# Redesigning a nanobody against a DUF192 domain-containing protein

The target is a DUF192 domain-containing protein from unclassified Candidatus Aminicenantes.

Target sequence: MTKELLIKGRNFFFQRGWIFFGLFLLGWASVFFGQAYQNKFIPVFLPDGQKIVAELAVTPGERQRGLMFREELTANEGMLFIFEEDGLYSFWMKNMKFPLDILWLDKNKKIVHIEENVPPCQAEPCPSYTPSLPARYVLELKAGSVKNHSLQLFQQVEFILPRMKETT

Starting nanobody, numbered sequentially along the chain: QVQLQESGGGLVQAGGSLRLSCAASGTPLSNYRMGWYRQAPGKERELVAGISTSGSTNYADSVKSRFTISRDNAKNTVYLQMNSLKPEDTAVYYCAAFQDGHIFRSYWGQGTQVTVSS

Predicted starting complex, target first:
């Protein structure tokens, strides 16, 4: 039986990727993967200068799950959804455990739609929330953040996307 | 790419009926939650009726018992049967498709006008 290790992708994303993430693997893993990893978290600066540590949701699976099943989100945390093209990106609150404030951002990172204090959906059918304008990004924040930071349409949000990890 | 096309709108007298159709191309609608929305002049777009992938339905209070949403997955089409129409039902009606999951691109038709005269 031949090893099914992919030479081209032998980074061992294979079922064992997490085994090699440990700090003590740095000396070994770094030799084979000498490229910068894409950060899973980046700073996002709100118009008032406040820093949010945002978890990135880039892949379809990450975006589909979002913050579902999470227990809480603190005032300094968020999730930034990144899309490949402009579109009307709808969401629902199924499997959420806490309310959200949600910002849709256009390709220039300007706020184009806001939903405040969106409650978890307890039972289907769940309502869907759709922006009035196309977006490229969605930023989810702890409920109350829009009021606490006086967020308004067309204000600028600032962040720098990390370099995309090379791979399939 | 999902494309949605509404049809069946028009002018009707109060108390009358219309049946709207939403035909889809580009993907089987069986995988999508579907909705009918409407927007009257000067008002926000509002949900009228929704139908889940499993067939569960929901309606706005203003249209309960008068409107019925249904789907025919074999024809890749969603319907809105509108009975006992009132002048306040006058609006552009839009069909929309949503996948399950936290956030997805939504797909919308261009709309069909319904005008209910008194």
């Amino acid at each position: 039986m031949t090893k099914e290790l992919l030479i081209k992708g032998r980074n061992f994303f294979f079922q064992r990727g997490w085994i090699f993430f440990g700090l003590f693997l740095l000396g070994w893993a770094s030799v084979f993967f000498g490229q910068a990893y894409q950060n899973k978290f980046i700073p996002v600066f709100l118009p008032d200068g406040q820093k949010i540590v945002a978890e990135l949701a880039v892949t379809p699976g990450e975006r589909q799950r979002g913050l579902m099943f999470r227990e809480e989100l603190t005032a300094n945390e968020g999730m930034l959804f990144i899309f490949e093209e402009d579109g009307l990106y709808s969401f629902w609150m199924k499997n959420m455990k806490f309310p959200l404030d949600i910002l849709w951002l256009d390709k220039n990172k300007k706020i184009v739609h806001i939903e405040e204090n969106v409650p978890p959906c307890q039972a289907e059918p769940c309502p869907s929330y759709t922006p009035s304008l196309p977006a490229r990004y969605v930023l989810e924040l702890k409920a109350g953040s829009v009021k606490n930071h006086s967020l308004q349409l067309f204000q600028q949000v600032e962040f720098i996307l990390p370099r995309m990890k090379e791979t399939t | 790419q999902v494309q949605l096309q509404e049809s069946g709108g028009g002018l009707v007298q109060a108390g009358g009926s219309l049946r709207l159709s939403c035909a889809a191309s580009g993907t089987p609608l069986s995988n999508y939650r579907m909705g009918w929305y409407r927007q009257a002049p000067g008002k926000e777009r509002e949900l009228v009726a929704g139908i889940s992938t499993s067939g569960s339905t929901n309606y706005a209070d203003s249209v309960k018992s008068r409107f019925t949403i249904s789907r025919d997955n074999a024809k890749n089409t969603v319907y809105l049967q509108m009975n006992s129409l009132k002048p306040e039902d006058t609006a552009v009606y839009y069909c929309a498709a949503f996948q399950d999951g936290h956030i997805f691109r939504s797909y919308w038709g261009q709309g069909t006008q319904v005008t209910v005269s008194s």

Every structure and binding outcome here comes from computation, not measurement.

## Step 1: F104N

Q: Is the F104N variant predicted to bind more tightly than the starting nanobody?

A: Yes, far more tightly, and it becomes the incumbent, the best design so far. In the binder's CDR3, F104 rests against target Q64 and forms a backbone hydrogen bond with target S90. Asparagine keeps that bond, while binder H102 now packs against Q64. A compact polar group may suit this spot better than a bulky ring.

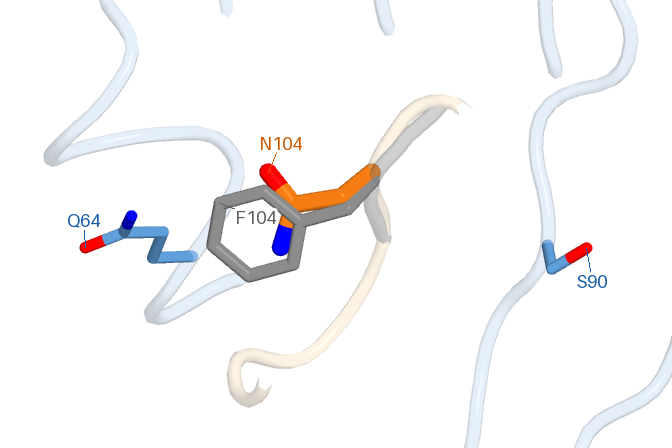
F104N beside target Q64 and S90, with the old side chain gray, the new one orange and target residues blue. Throughout, dashed lines are the polar contacts of just the one model drawn; the discussion ignores those that don't recur across predictions.

## Step 2: F98L and D100L

Q: How should the F98L, D100L variant rank against the incumbent in predicted binding?

A: Far below it, with no reliable pose. In CDR3, F98 lies against target S90 and S128, and D100 against target W92. Leucine offers neither a flat ring nor a charge, and either loss could matter.

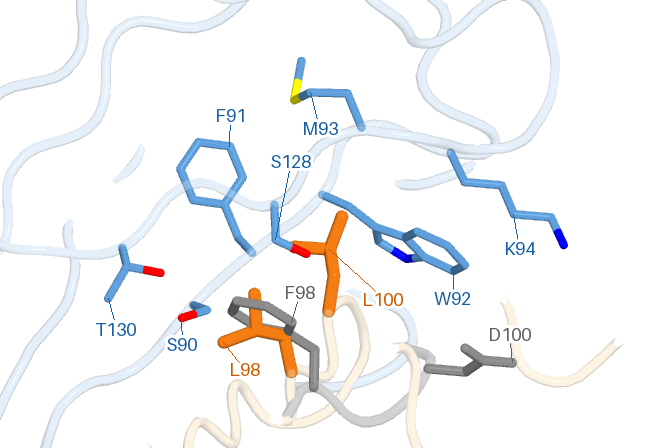
F98L and D100L overlaid on the earlier pose, near target S90, W92 and S128.

## Step 3: F98L and R105W

Q: How does the F98L, R105W variant fare in the prediction?

A: Much worse; its placement is uncertain. CDR3's R105 makes a salt bridge with target E85 and hydrogen bonds to target Y89 and the D86 backbone. Tryptophan cannot supply that charge, though losing the F98 ring may also contribute.

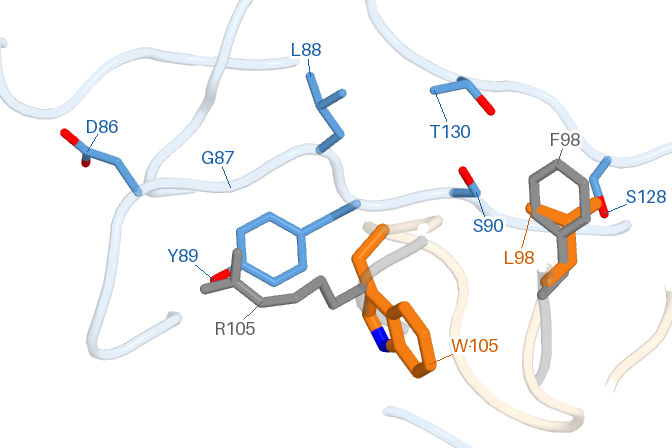
R105W and F98L overlaid on the earlier pose, near target D86, Y89 and S90.

## Step 4: R33G and R105Y

Q: What is the computed verdict on R33G with R105Y?

A: Strongly unfavourable, and no dependable complex emerges. In CDR1, R33 leans on target W92 and hydrogen bonds to target S128. Glycine removes that side chain, and tyrosine gives up the salt bridge to target E85. Their effects cannot be separated.

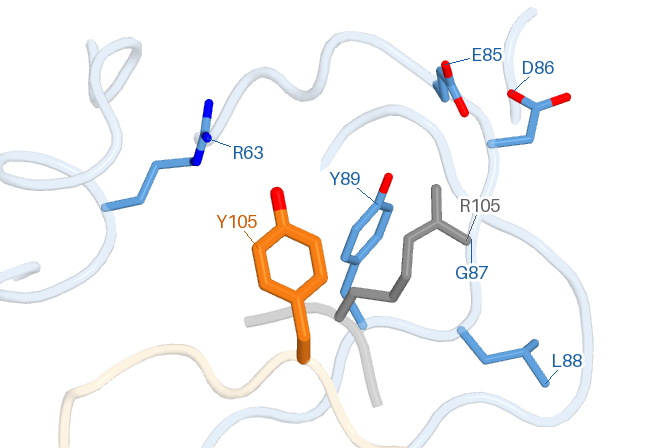
R105Y near target E85, D86 and Y89.

## Step 5: D100F and I103Y

Q: Which is predicted to bind more strongly, the D100F, I103Y variant or the incumbent?

A: The incumbent, by far; the variant has no convincing pose. CDR3's I103 sits in a largely hydrophobic pocket formed by target F81, F83, Y89, F91 and V138, with R63 alongside. Tyrosine may be too large there, or phenylalanine may fit poorly where D100 meets target W92.

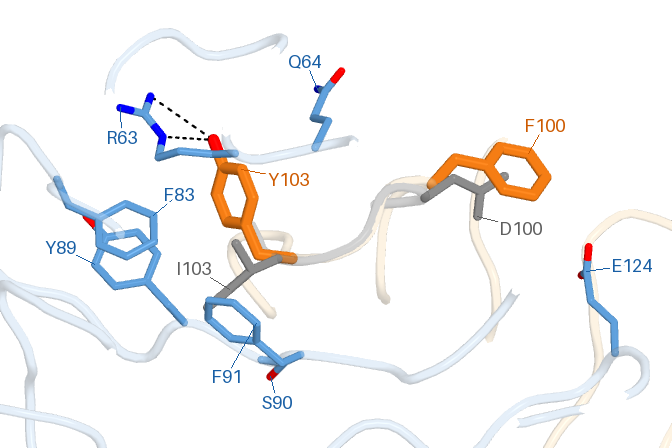
I103Y and D100F near target R63, F83, Y89 and F91.

## Step 6: R33W and I103M

Q: What do R33W and I103M do to the modelled strength of the complex?

A: They weaken it greatly, leaving the pose unresolved. Tryptophan replaces the arginine that reaches target W92 and S128, while methionine puts a longer, flexible chain where I103 fills the pocket. This step alone cannot say which is responsible.

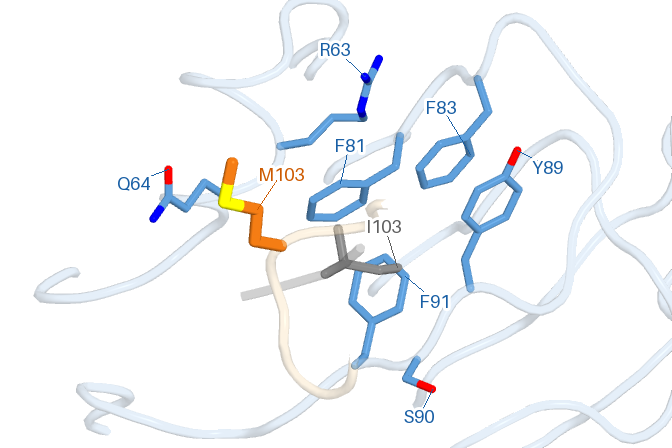
I103M near target F81, F83, Y89 and F91.

## Step 7: H102P and N104H

Q: Is the H102P, N104H variant expected to bind more tightly than the incumbent?

A: No, much more weakly, with no trustworthy pose. CDR3's H102 nestles among target G66, M68, F81 and M96, hydrogen bonds to target E140, and makes backbone bonds with target Q64 and W92. Proline lacks both the imidazole ring and a backbone NH. Histidine at 104 also puts a ring back beside target S90.

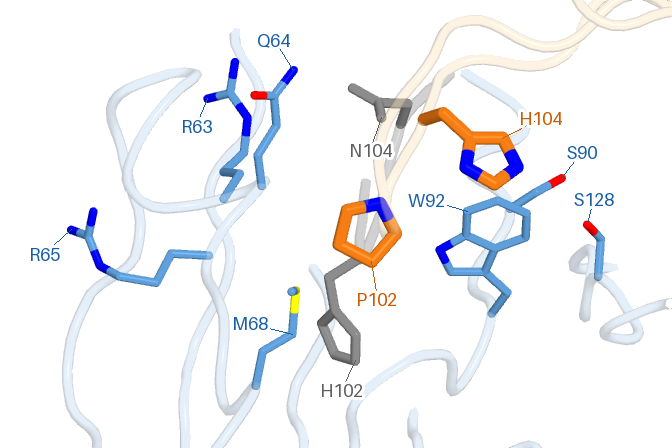
H102P and N104H near target Q64, M68, S90 and W92.

## Step 8: H102V and R105T

Q: Where does the H102V, R105T variant rank in predicted binding?

A: Far below the incumbent, and it cannot be placed with confidence. Valine keeps the backbone NH but has no side-chain group to bond with target E140. Threonine is short and uncharged, so it cannot form a salt bridge with target E85. Either could explain the drop.

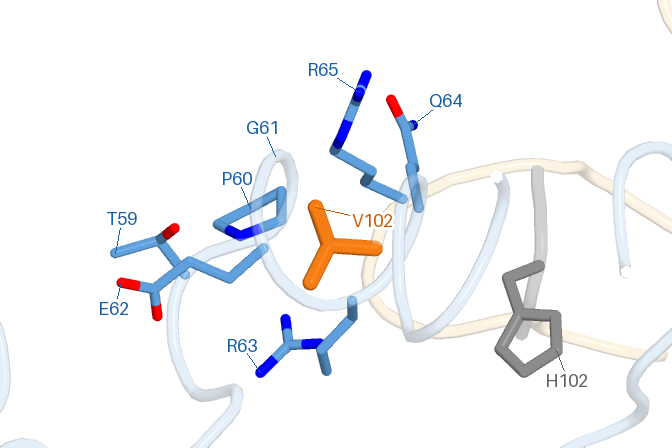
H102V overlaid on the earlier pose, near target R63, Q64 and R65.

## Step 9: H102E and R105I

Q: How is the H102E, R105I variant predicted to fare?

A: Far worse, without a settled binding mode. Glutamate would bring a negative charge to where H102 bonds with target E140, a likely repulsion. Isoleucine meanwhile forfeits the polar contacts with target E85, D86 and Y89.

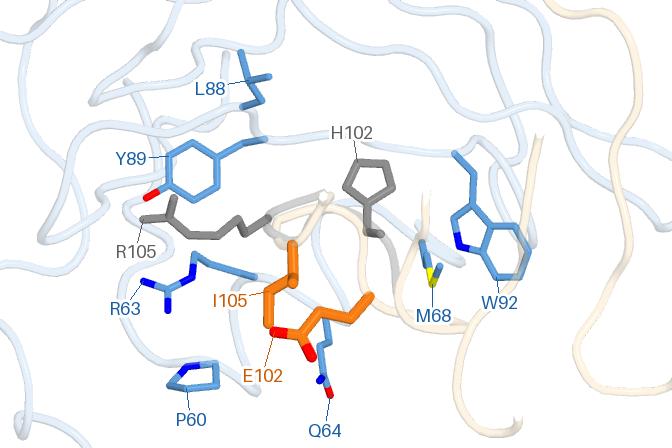
H102E and R105I overlaid on the earlier pose, near target Q64, M68, Y89 and W92.

## Step 10: D100N and I103A

Q: What verdict do the predictions give D100N with I103A?

A: Neutral; binding is about flat, so the incumbent stays. N100 rests on target W92 as aspartate does. A103 loses touch with target F83, Y89 and V138 but gains a backbone bond with target R63. Binder H102 adds packing on target R65 and F91, and binder N104 bonds to target Q64. These gains may offset the emptier pocket.

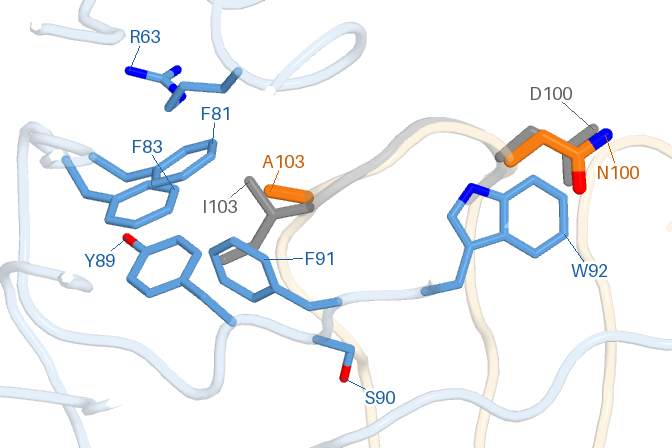
I103A and D100N near target R63, F81, F91 and W92.

## Step 11: R33S

Q: Which binds more strongly in the model, R33S or the incumbent?

A: The incumbent, by a wide margin; the variant finds no reliable pose. This lone swap shows that R33 matters in its own right. Serine is probably too short to lie along target W92 and reach target S128.

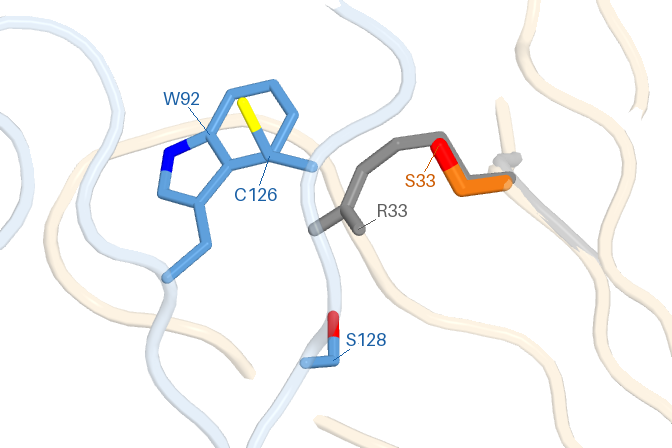
R33S overlaid on the earlier pose, near target W92, C126 and S128.

## Step 12: N104K

Q: What is N104K predicted to do to the strength of the complex?

A: Weaken it sharply, leaving the pose in doubt. Lysine could in principle make the same backbone bond with target S90, so that contact doesn't explain the result. As with phenylalanine, a larger side chain may fit poorly, and the charge may add to the cost.

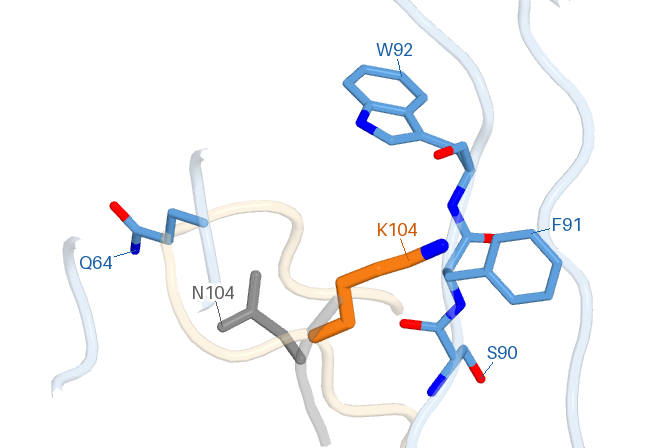
N104K overlaid on the earlier pose, near target Q64 and S90.

## Step 13: S106D

Q: Is the S106D variant predicted to bind more tightly than the incumbent?

A: No, far more weakly, and its docking is uncertain. CDR3's S106 pairs its backbone with target L88, in a strand, and also hydrogen bonds to that residue's backbone and to target S90. Aspartate is larger and lacks serine's hydroxyl donor, which probably disrupts this network.

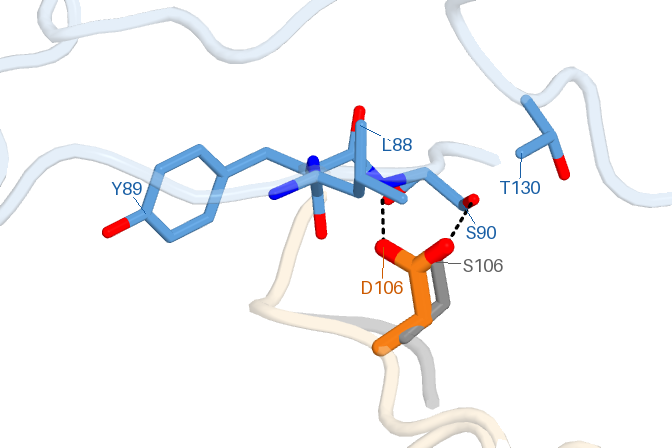
S106D near target L88, Y89 and S90.

## Step 14: D100N and I103M

Q: How should the D100N, I103M variant rank in computed binding?

A: Above the incumbent, which it replaces. N100 still touches target W92. M103 keeps the pocket contacts of isoleucine and adds a backbone bond with target R63. Only position 103 differs from step 10, so methionine outperforms alanine, probably by filling the pocket. The share due to D100N is unknown, and R33W now looks the likelier problem in step 6.

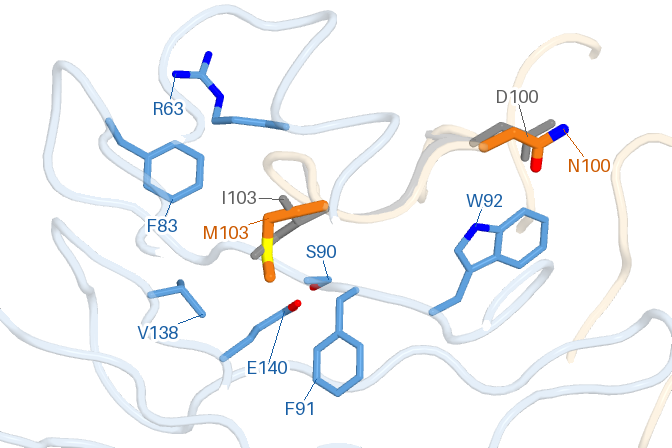
I103M and D100N near target R63, F83, F91, W92 and V138.

## Step 15: F98R

Q: How does F98R fare against the incumbent in the prediction?

A: Much worse, with no credible pose. A flexible, charged chain replaces the ring lying on target S90 and S128. A flat aromatic face seems to suit this patch, which would also fit the F98L results.

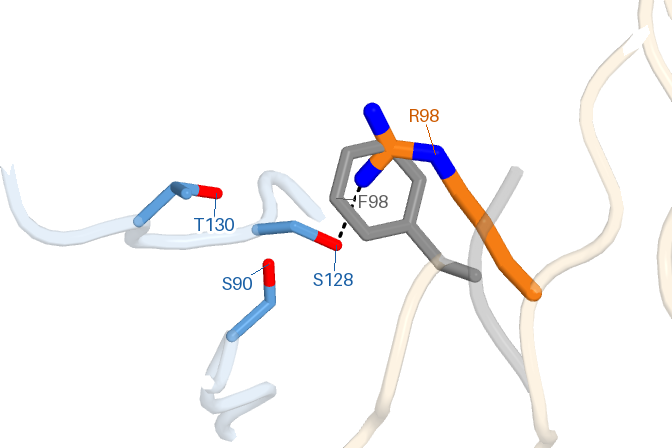
F98R near target S90, S128 and T130.

## Step 16: R105S and S106A

Q: What is the predicted verdict on R105S with S106A?

A: Very unfavourable; no firm pose is found. Serine cannot replace arginine's salt bridge to target E85, and alanine lacks the hydroxyl that S106 offers target L88 and S90. Both losses plausibly count.

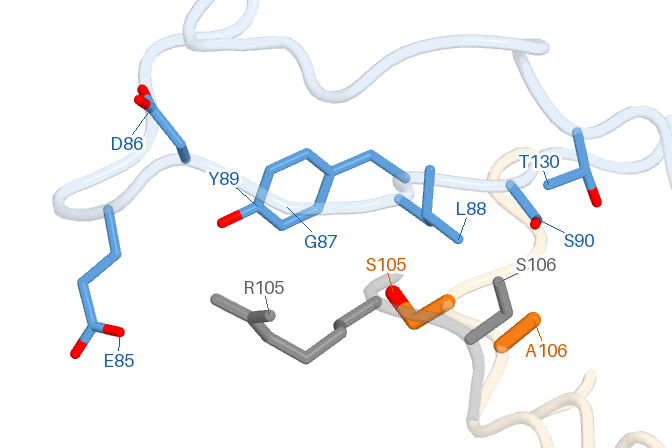
R105S and S106A overlaid on the earlier pose, near target E85, L88, Y89 and S90.

## Step 17: L29I and S52T

Q: Which is expected to bind more strongly, the L29I, S52T variant or the incumbent?

A: The variant, which becomes the incumbent. In CDR2, S52 only grazes target E124, whereas T52 packs against target P125, perhaps through its added methyl group. CDR1 position 29 makes no lasting target contact before or after. T52 offers the more visible explanation, but neither swap is tested alone.

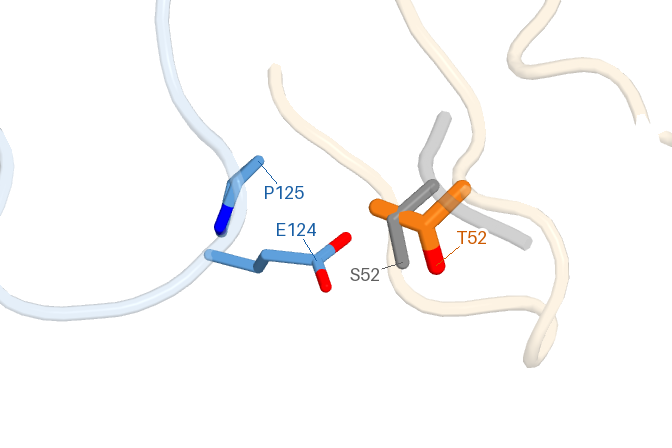
S52T near target E124 and P125.

## The resulting design

The best design carries L29I, S52T, D100N, I103M and F104N. It has a confidently modelled interface and is predicted to bind far better than the start.

Final sequence: QVQLQESGGGLVQAGGSLRLSCAASGTPISNYRMGWYRQAPGKERELVAGITTSGSTNYADSVKSRFTISRDNAKNTVYLQMNSLKPEDTAVYYCAAFQNGHMNRSYWGQGTQVTVSS

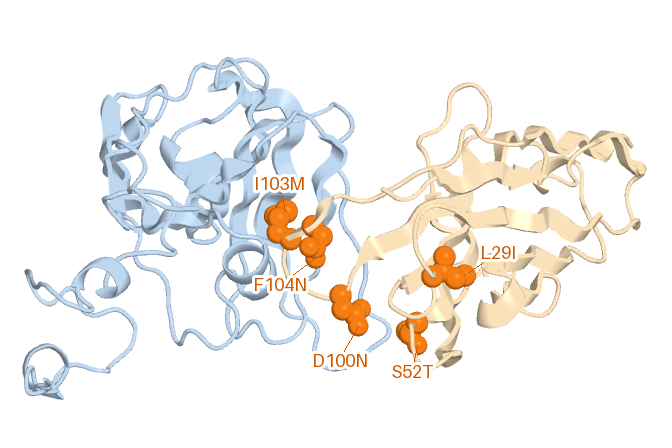
The final complex, with the target pale blue, the binder pale orange and side chains changed from the start as orange spheres.

## What this target wants

The predictions favour a binder whose CDR3 makes backbone bonds with target L88, S90 and W92 and with the helical R63 and Q64. Along that loop they favour phenylalanine at 98, compact asparagine at 104 and serine's hydroxyl at 106. Methionine at 103, paired with asparagine at 100, does best in the hydrophobic pocket around target F81 and F91, though alanine is tolerated in the same pairing.

Histidine at binder 102 engages target E140, and arginine at binder 105 engages target E85. Every variant replacing either ranks far lower, but always with another swap present. Outside CDR3, the predictions favour a long arginine at 33 against target W92 and S128 and, more tentatively, threonine at 52 against target P125.

The clearest things to avoid in the binder are serine at 33, arginine at 98, phenylalanine or lysine at 104, and aspartate at 106. Large hydrophobic residues at 100 and tyrosine at 103 are also suspect, on evidence from paired swaps only.